Designing a minibinder against a MarR family regulator

A glutamate stood out on the target's helical surface, an acidic side chain that the starting binder surrounded with valine, phenylalanine and tryptophan. The target was a DNA-binding transcriptional regulator of the MarR family from Pseudonocardiaceae, and the binder was a 71-residue miniprotein that faced it mainly with helices 1 and 3. All structures were predicted, and effects on binding were computed from them rather than measured.

Target sequence: MPSKPEDDEIVSWWGLVIEGYLATQDKLMSEIAERFGLAPATFDILLRLIRTSEHRMPMTQLAREAALSSGGFTKVADRMVAADLICRVPSPDDRRVTFAELTTHGTEVAEKAREACAEILRRIVLAPLGPSASTALADAMRALRAANSE

Starting binder sequence: MSYYRQQASIAYGVARYLLEVAEKNGHPRLGEAREVYDYLKRVLENADEDDDALHHKALRRAIKFFPKMWQ

Folding the sequences together gives this model.
């Protein structure tokens, strides 16, 4: 009837991973919001776009990568357009494809947000863990991603 | 689904597990664990999916509580 002690311990390990992630992520997003006025979805989309060579991505691909429902993504995209962070650009392929593309202002915001993200993570991850534990964490997550991804 | 609704859903799973552990072990914070679990459940079930502020508030309450279970 009682669970095995090692079973509870393993489950607790994973609980701690989730708790650490949730707390760290919320602190990061709170600081980004304070500095830039960016909601988490907006920040994520800016970072995805700045990493592309043309600072653009098909709207449908971006929605999938950001893990948003189509309605949820449309609302975020509309707010980003209104804030002059992105614009919609028709595909030259004359398909029904529309790109989300960073504006000049959106590019500036995305670049500064990326720099701030690194600075914040140095404070809230690297400083408390130290470089050895931070590297070990990154390596462990890379291994888990590789083992569990299709 | 909004960003904070997704995060609150994850926190709800943790809260459910912690409540189960607290019940099995008679944890002194059982009442608080139940309150956090119930609050997350109510918000996830009843709030507008797009109400980021309400989901964020629920998430923050869970985040502040979770370390107390490990004392």
């Amino acid at each position: 009837m009682p669970s095995k002690p090692e079973d509870d311990e393993i489950v607790s390990w994973w609980g701690l991973v989730i708790e650490g992630y949730l707390a760290t992520q919320d602190k990061l997003m709170s600081e980004i919001a304070e500095r830039f006025g960016l909601a988490p979805a907006t920040f994520d989309i800016l970072l995805r776009l700045i990493r592309t060579s043309e600072h653009r991505m098909p709207m449908t691909q971006l929605a999938r990568e950001a893990a948003l429902s189509s309605g949820g993504f449309t609302k975020v995209a509309d707010r980003m357009v209104a804030a002059d962070l992105i614009c919609r650009v028709p595909s030259p392929d004359d398909r029904r494809v529309t790109f989300a593309e960073l504006t000049t202002h959106g590019t500036e915001v995305a670049e500064k947000a990326r720099e701030a993200c690194a600075e914040i993570l140095r404070r809230i991850v690297l400083a408390p863990l130290g470089p050895s534990a931070s590297t070990a964490l990154a390596d462990a997550m890379r291994a888990l991603r590789a083992a569990n991804s299709e | 689904m909004s960003y904070y609704r997704q995060q609150a859903s994850i926190a709800y799973g943790v809260a459910r597990y912690l409540l189960e552990v607290a019940e099995k072990n008679g944890h002194p914070r059982l009442g608080e664990a139940r309150e956090v679990y119930d609050y997350l459940k109510r918000v996830l079930e009843n709030a507008d999916e797009d109400d980021d502020a309400l989901h964020h508030k629920a998430l923050r309450r869970a985040i502040k509580f979770f370390p107390k279970m490990w004392q």

Every edit was made to the binder, and each mutant was built from and compared with the current lead, the best design up to that point.

1. R60Q replaced an arginine in binder helix 3 that formed a salt bridge with target Asp26. What the edit did to predicted binding was strengthen it, and the mutant became the current lead. Gln60 held the same aspartate through a hydrogen bond, which suggested that a neutral donor was enough here, although the contacts did not explain why it did better.

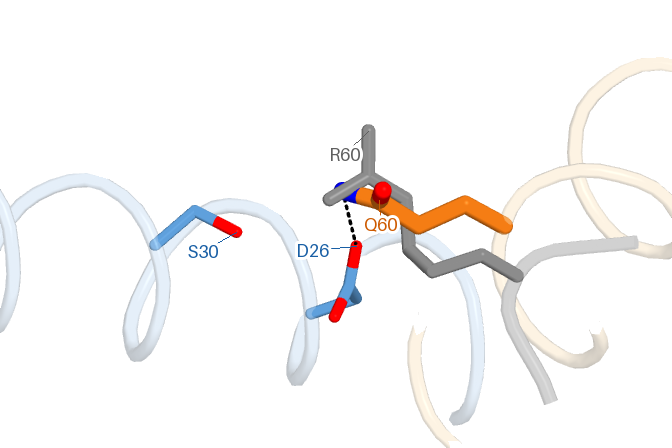
R60Q beside target Asp26 and Ser30, with the old side chain in gray, the new one in orange and target residues in blue. Each close-up shows one of several predicted models, with close polar atoms joined by dashes; a bond that most other predictions lack is treated as absent in the text.

2. Y3I replaced a helix 1 tyrosine that hydrogen-bonded to target Gln25 and rested against Met29 and Pro40. The effect on modelled binding was strongly detrimental, so Tyr3 stayed. The mutant could not be placed reliably on the target. Isoleucine has neither a broad ring nor a hydroxyl, and the loss of either may have mattered.

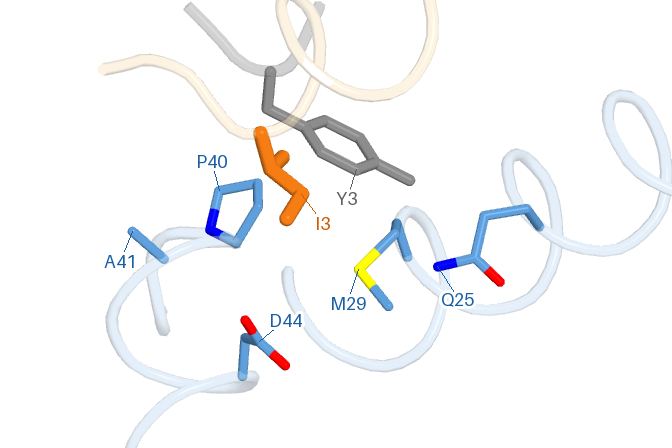
Y3I near target Gln25, Met29 and Pro40.

3. Y17F removed the hydroxyl from a helix 1 tyrosine that lay against target Val11. The computed verdict was roughly neutral, and the current lead was kept. Phe17 still covered Val11 and also touched target Ser12, so the ring appeared to supply what this position contributed.

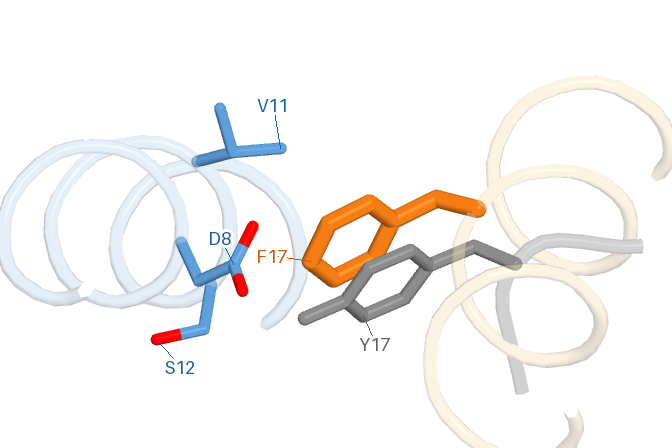
Y17F with target Asp8, Val11 and Ser12.

4. Y4W enlarged an aromatic residue of helix 1 that leaned on target Pro40. The change hurt predicted binding and was dropped. No dependable arrangement of the complex emerged, leaving the contacts of Trp4 unknown. The larger indole may have fitted poorly where tyrosine had met the proline ring.

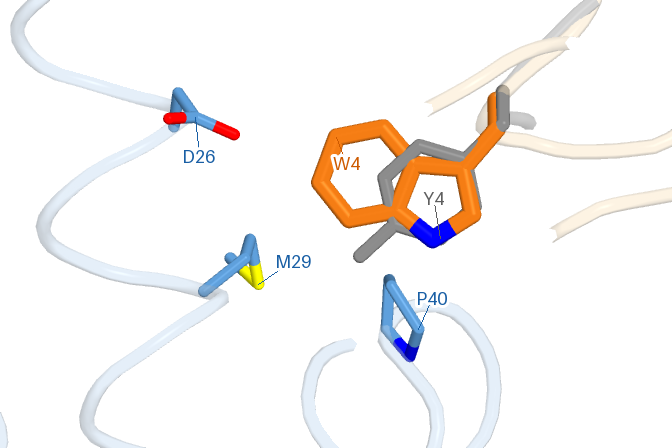
Y4W near target Asp26, Met29 and Pro40.

5. V14H put histidine in the middle of helix 1, where valine had touched target Ile18 and Glu19, the glutamate introduced above. With this edit, the expected affinity rose sharply, and the mutant became the current lead. His14 kept both contacts, reached target Gly15 and hydrogen-bonded to Glu19. It probably helped by offering the carboxylate a polar partner, which valine cannot do, while filling the space over a glycine.

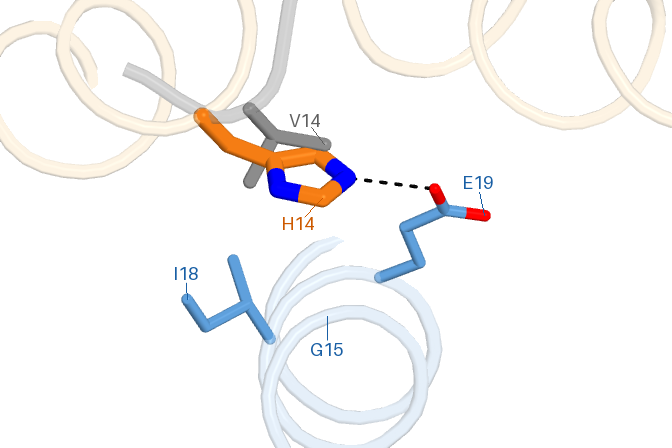
V14H facing target Gly15, Ile18 and Glu19.

6. I10P, K24R and D50I came together. In helix 1, Ile10 had rested on target Leu22, while Lys24 had hydrogen-bonded to target Ser3 and paired with Asp8. Asp50, in a binder loop, had formed a salt bridge with target Lys75. In this mutant, the modelled interaction was greatly weakened, and none of the edits was kept. Its placement on the target was uncertain. Proline tends to disrupt a helix and isoleucine cannot form a salt bridge, but the loss could not be assigned to any one edit.

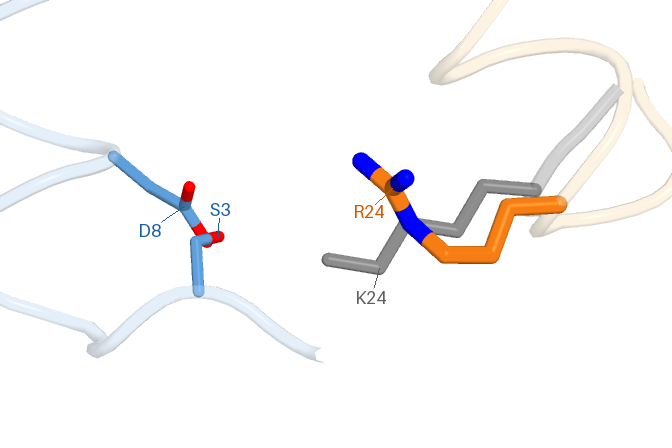
K24R near target Ser3 and Asp8, with the mutant laid onto the earlier design's pose.

7. H14I put a branched hydrocarbon in place of the histidine that covered target Gly15, Ile18 and Glu19 and hydrogen-bonded to that glutamate. What this did to predicted binding was weaken it severely, so His14 remained. The model gave no trustworthy complex, but the result fitted the idea that Glu19 favored a hydrogen-bond donor over extra nonpolar bulk.

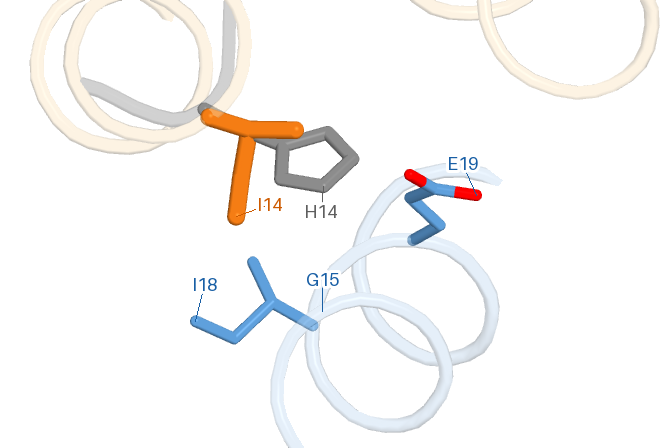
H14I beside target Gly15, Ile18 and Glu19.

8. Q7L replaced a helix 1 glutamine that both lay against target Tyr21 and hydrogen-bonded to it. The effect on computed binding was highly unfavorable, and Gln7 was retained. Leu7 touched Tyr21 and Leu22 but made no hydrogen bond. Elsewhere, binder Leu59 gained contact with target Leu22, and binder Lys24 lost its bond to target Ser3. The added nonpolar contact apparently did not make up for the lost polar bonds.

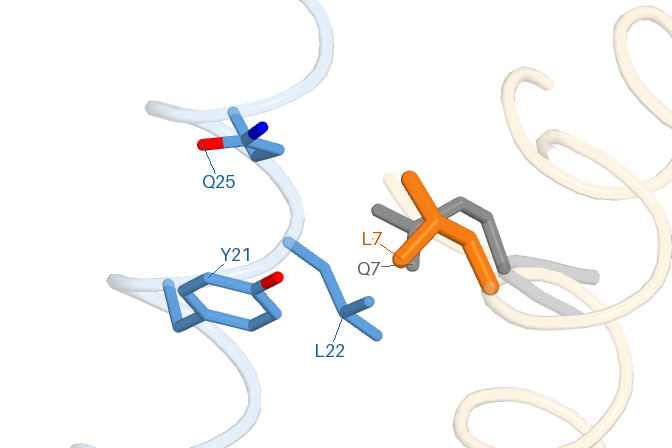
Q7L with target Tyr21, Leu22 and Gln25.

9. L59F enlarged a helix 3 leucine that only grazed target Leu22 and Asp26 in the current lead. The predicted verdict was a large loss, and the edit was discarded. Phe59 made fuller contact with both residues, yet binder Gln7 no longer packed against target Tyr21, binder Ile63 left target Ala23, and binder Lys24 lost its bond to target Ser3. The ring seemed to have made room for itself by shifting the rest of the interface.

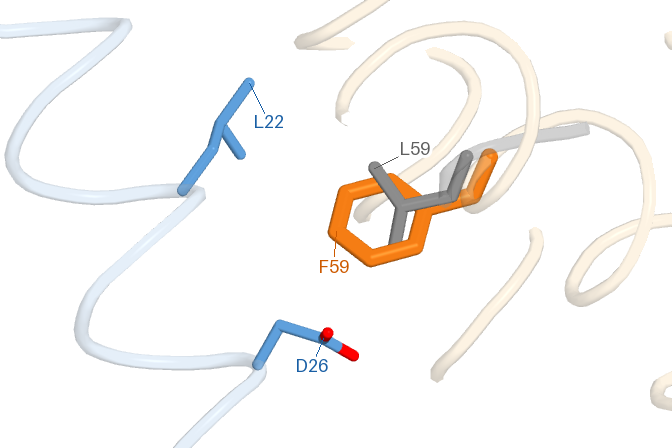
L59F opposite target Leu22 and Asp26.

10. F66L removed a helix 3 aromatic ring that lay against target Glu19. The change hurt modelled binding, so Phe66 stayed. Leu66 scarcely reached the glutamate, although binder Pro67 picked up contact with it, and the bond from binder Lys24 to target Ser3 was again absent. A broad ring probably covered the glutamate side chain better than leucine could.

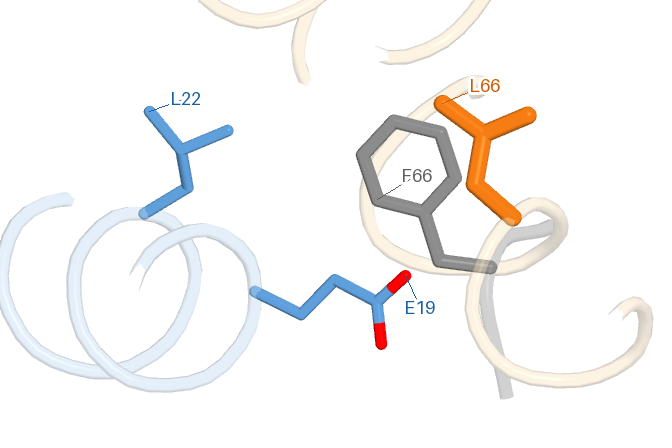
F66L near target Glu19 and Leu22.

11. R5Q, Q6K and E20K were combined in helix 1. Gln6 had hydrogen-bonded to the backbone of Ala67 in a target loop, whereas Arg5 and Glu20 had no lasting contact with the target. With these edits, the predicted affinity rose, and all three passed into the current lead. Lys6 kept the backbone bond, and neither Gln5 nor Lys20 engaged the target consistently, so the contacts did not explain the gain. A more positive binder may have suited the site's acidic residues, but no single edit could be credited.

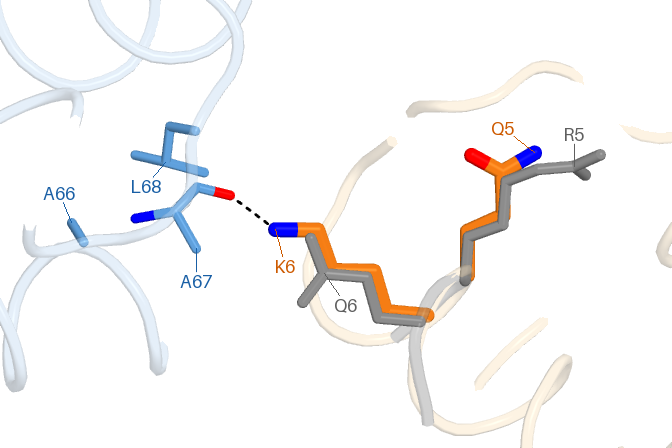
Q6K and R5Q shown with target Ala66, Ala67 and Leu68.

12. H14I, H56R and F66K altered helices 1 and 3 at once. His14 had spanned target Gly15, Ile18 and Glu19 and bonded to the glutamate, His56 had hydrogen-bonded to target Asp26, and Phe66 had covered Glu19. In this mutant, the computed interaction was much weakened, and the current lead stood. Arg56 formed a salt bridge with Asp26 and a hydrogen bond to target Ser30, and binder Gln7 and Leu59 gained contact with target Leu22. However, Ile14 kept only the packing against Ile18 and Glu19, and Lys66 found no stable partner. The losses around Glu19 plausibly outweighed the gains, since H14I alone had already been very costly. The separate effect of H56R remained unknown.

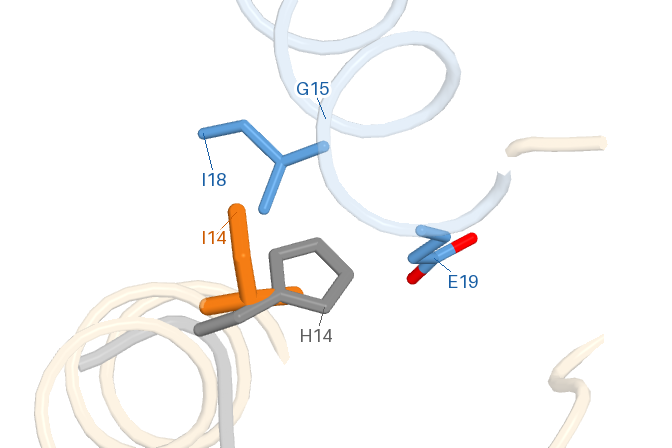
The H14I edit of the combined mutant, with target Gly15, Ile18 and Glu19.

13. P67R replaced a helix 3 proline that just brushed target Glu19. The edit left predicted binding about as it was, and it was not adopted. Arg67 made no persistent contact with the target, a reminder that placing a positive charge near an acid does not guarantee a salt bridge.

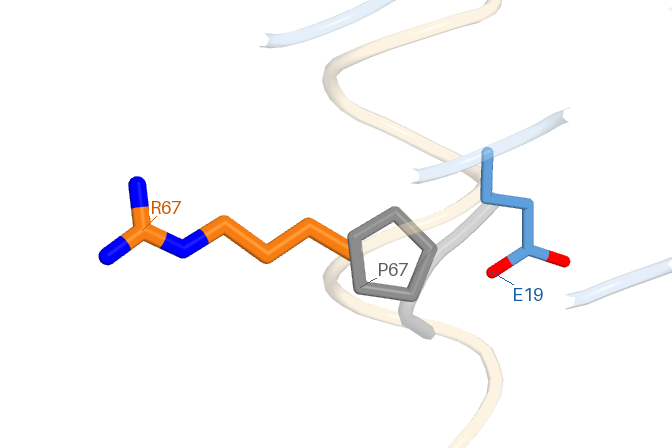
P67R shown with target Glu19.

14. H14D put aspartate where histidine had lain across target Gly15 and Ile18 and bonded to Glu19. The effect on expected binding was severely detrimental, and His14 was kept. The mutant had no reliable bound position. A likely reason was that aspartate, normally charged and unable to donate a hydrogen bond, repelled the glutamate.

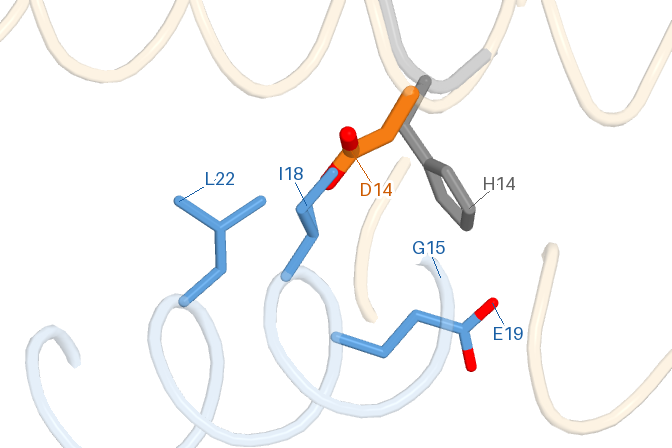
H14D near target Gly15, Ile18, Glu19 and Leu22, with the mutant laid onto the earlier design's pose.

15. H14Q exchanged the same histidine, the partner of target Gly15, Ile18 and Glu19, for a neutral amide. The modelled verdict was essentially neutral, and the current lead was unchanged. Gln14 reproduced the packing and the hydrogen bond to Glu19, while binder Lys24 gained a salt bridge with target Asp8. The imidazole ring thus seemed dispensable when another donor of similar reach took its place.

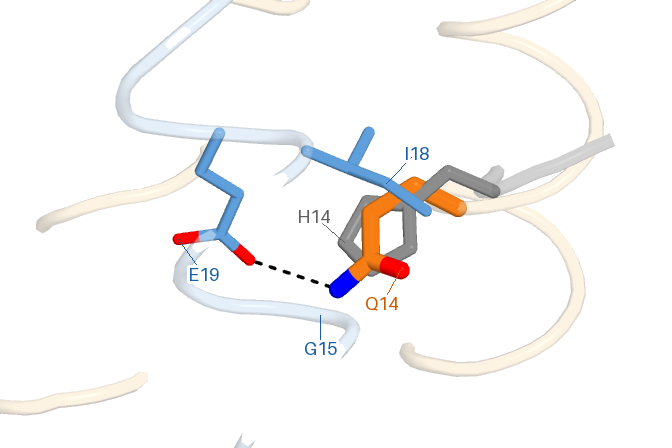
H14Q facing target Gly15, Ile18 and Glu19.

16. H14R placed a long, positively charged side chain where histidine had met target Gly15, Ile18 and Glu19. The change was about neutral for predicted binding, so histidine stayed. Arg14 touched the same residues and formed a salt bridge with Glu19. As at binder position 60, a full charge pair apparently offered no advantage over a hydrogen bond.

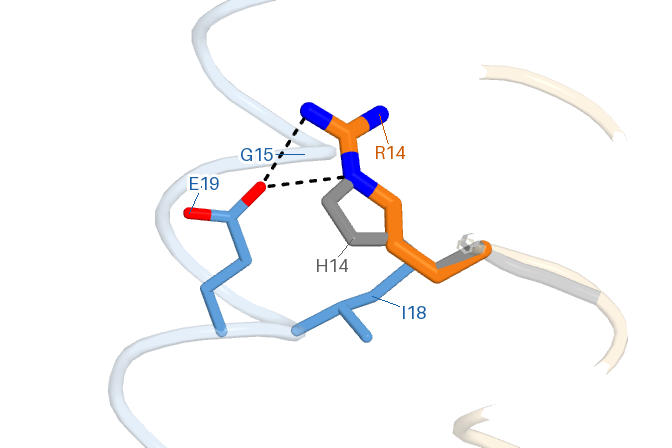
H14R beside target Gly15, Ile18 and Glu19.

The best design overall was mutant 11, which carried R5Q, Q6K, V14H, E20K and R60Q. Its predicted binding was far better than that of the starting design, and its interface was modelled with confidence.

Final binder sequence: MSYYQKQASIAYGHARYLLKVAEKNGHPRLGEAREVYDYLKRVLENADEDDDALHHKALQRAIKFFPKMWQ

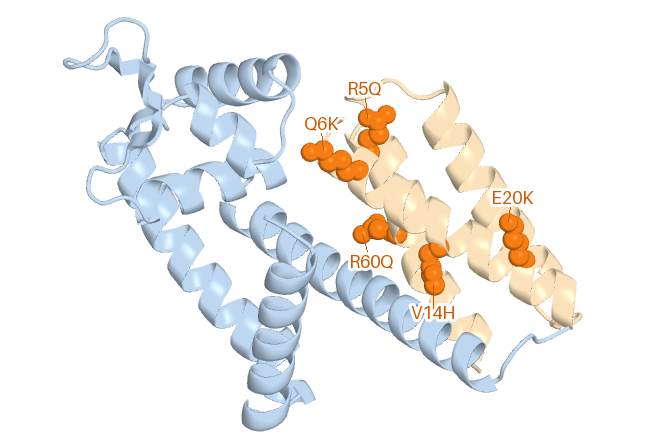
The whole final complex, with the target in pale blue, the binder in pale orange and the side chains that differ from the start as orange spheres.

What the predictions favored most clearly was a suitable partner for target Glu19. At binder position 14, that meant a hydrogen-bond donor long enough to cover target Gly15 and Ile18 as well. Histidine, glutamine and arginine served about equally, while valine, isoleucine and aspartate fared far worse. The same glutamate was covered by binder Phe66, which was preferred to leucine, and bonded by binder Trp70, which was never varied. Target Asp26 took hydrogen bonds from binder positions 56 and 60, with glutamine favored over arginine at 60.

Along helix 1, the models favored Tyr3 against target Gln25, Met29 and Pro40, Tyr4 against Pro40, and polar Gln7 against target Tyr21, while either tyrosine or phenylalanine suited position 17. The best design also retained binder Ile10 and Ile63 on target Leu22, a donor at position 6 for the backbone of target Ala67, and binder Asp50 opposite target Lys75, though none of these was tested alone. The predictions argued against trading the donors at 7 and 14 for hydrocarbons, placing an acid at 14, removing the rings at 3 and 66, and adding bulk at 4 or 59.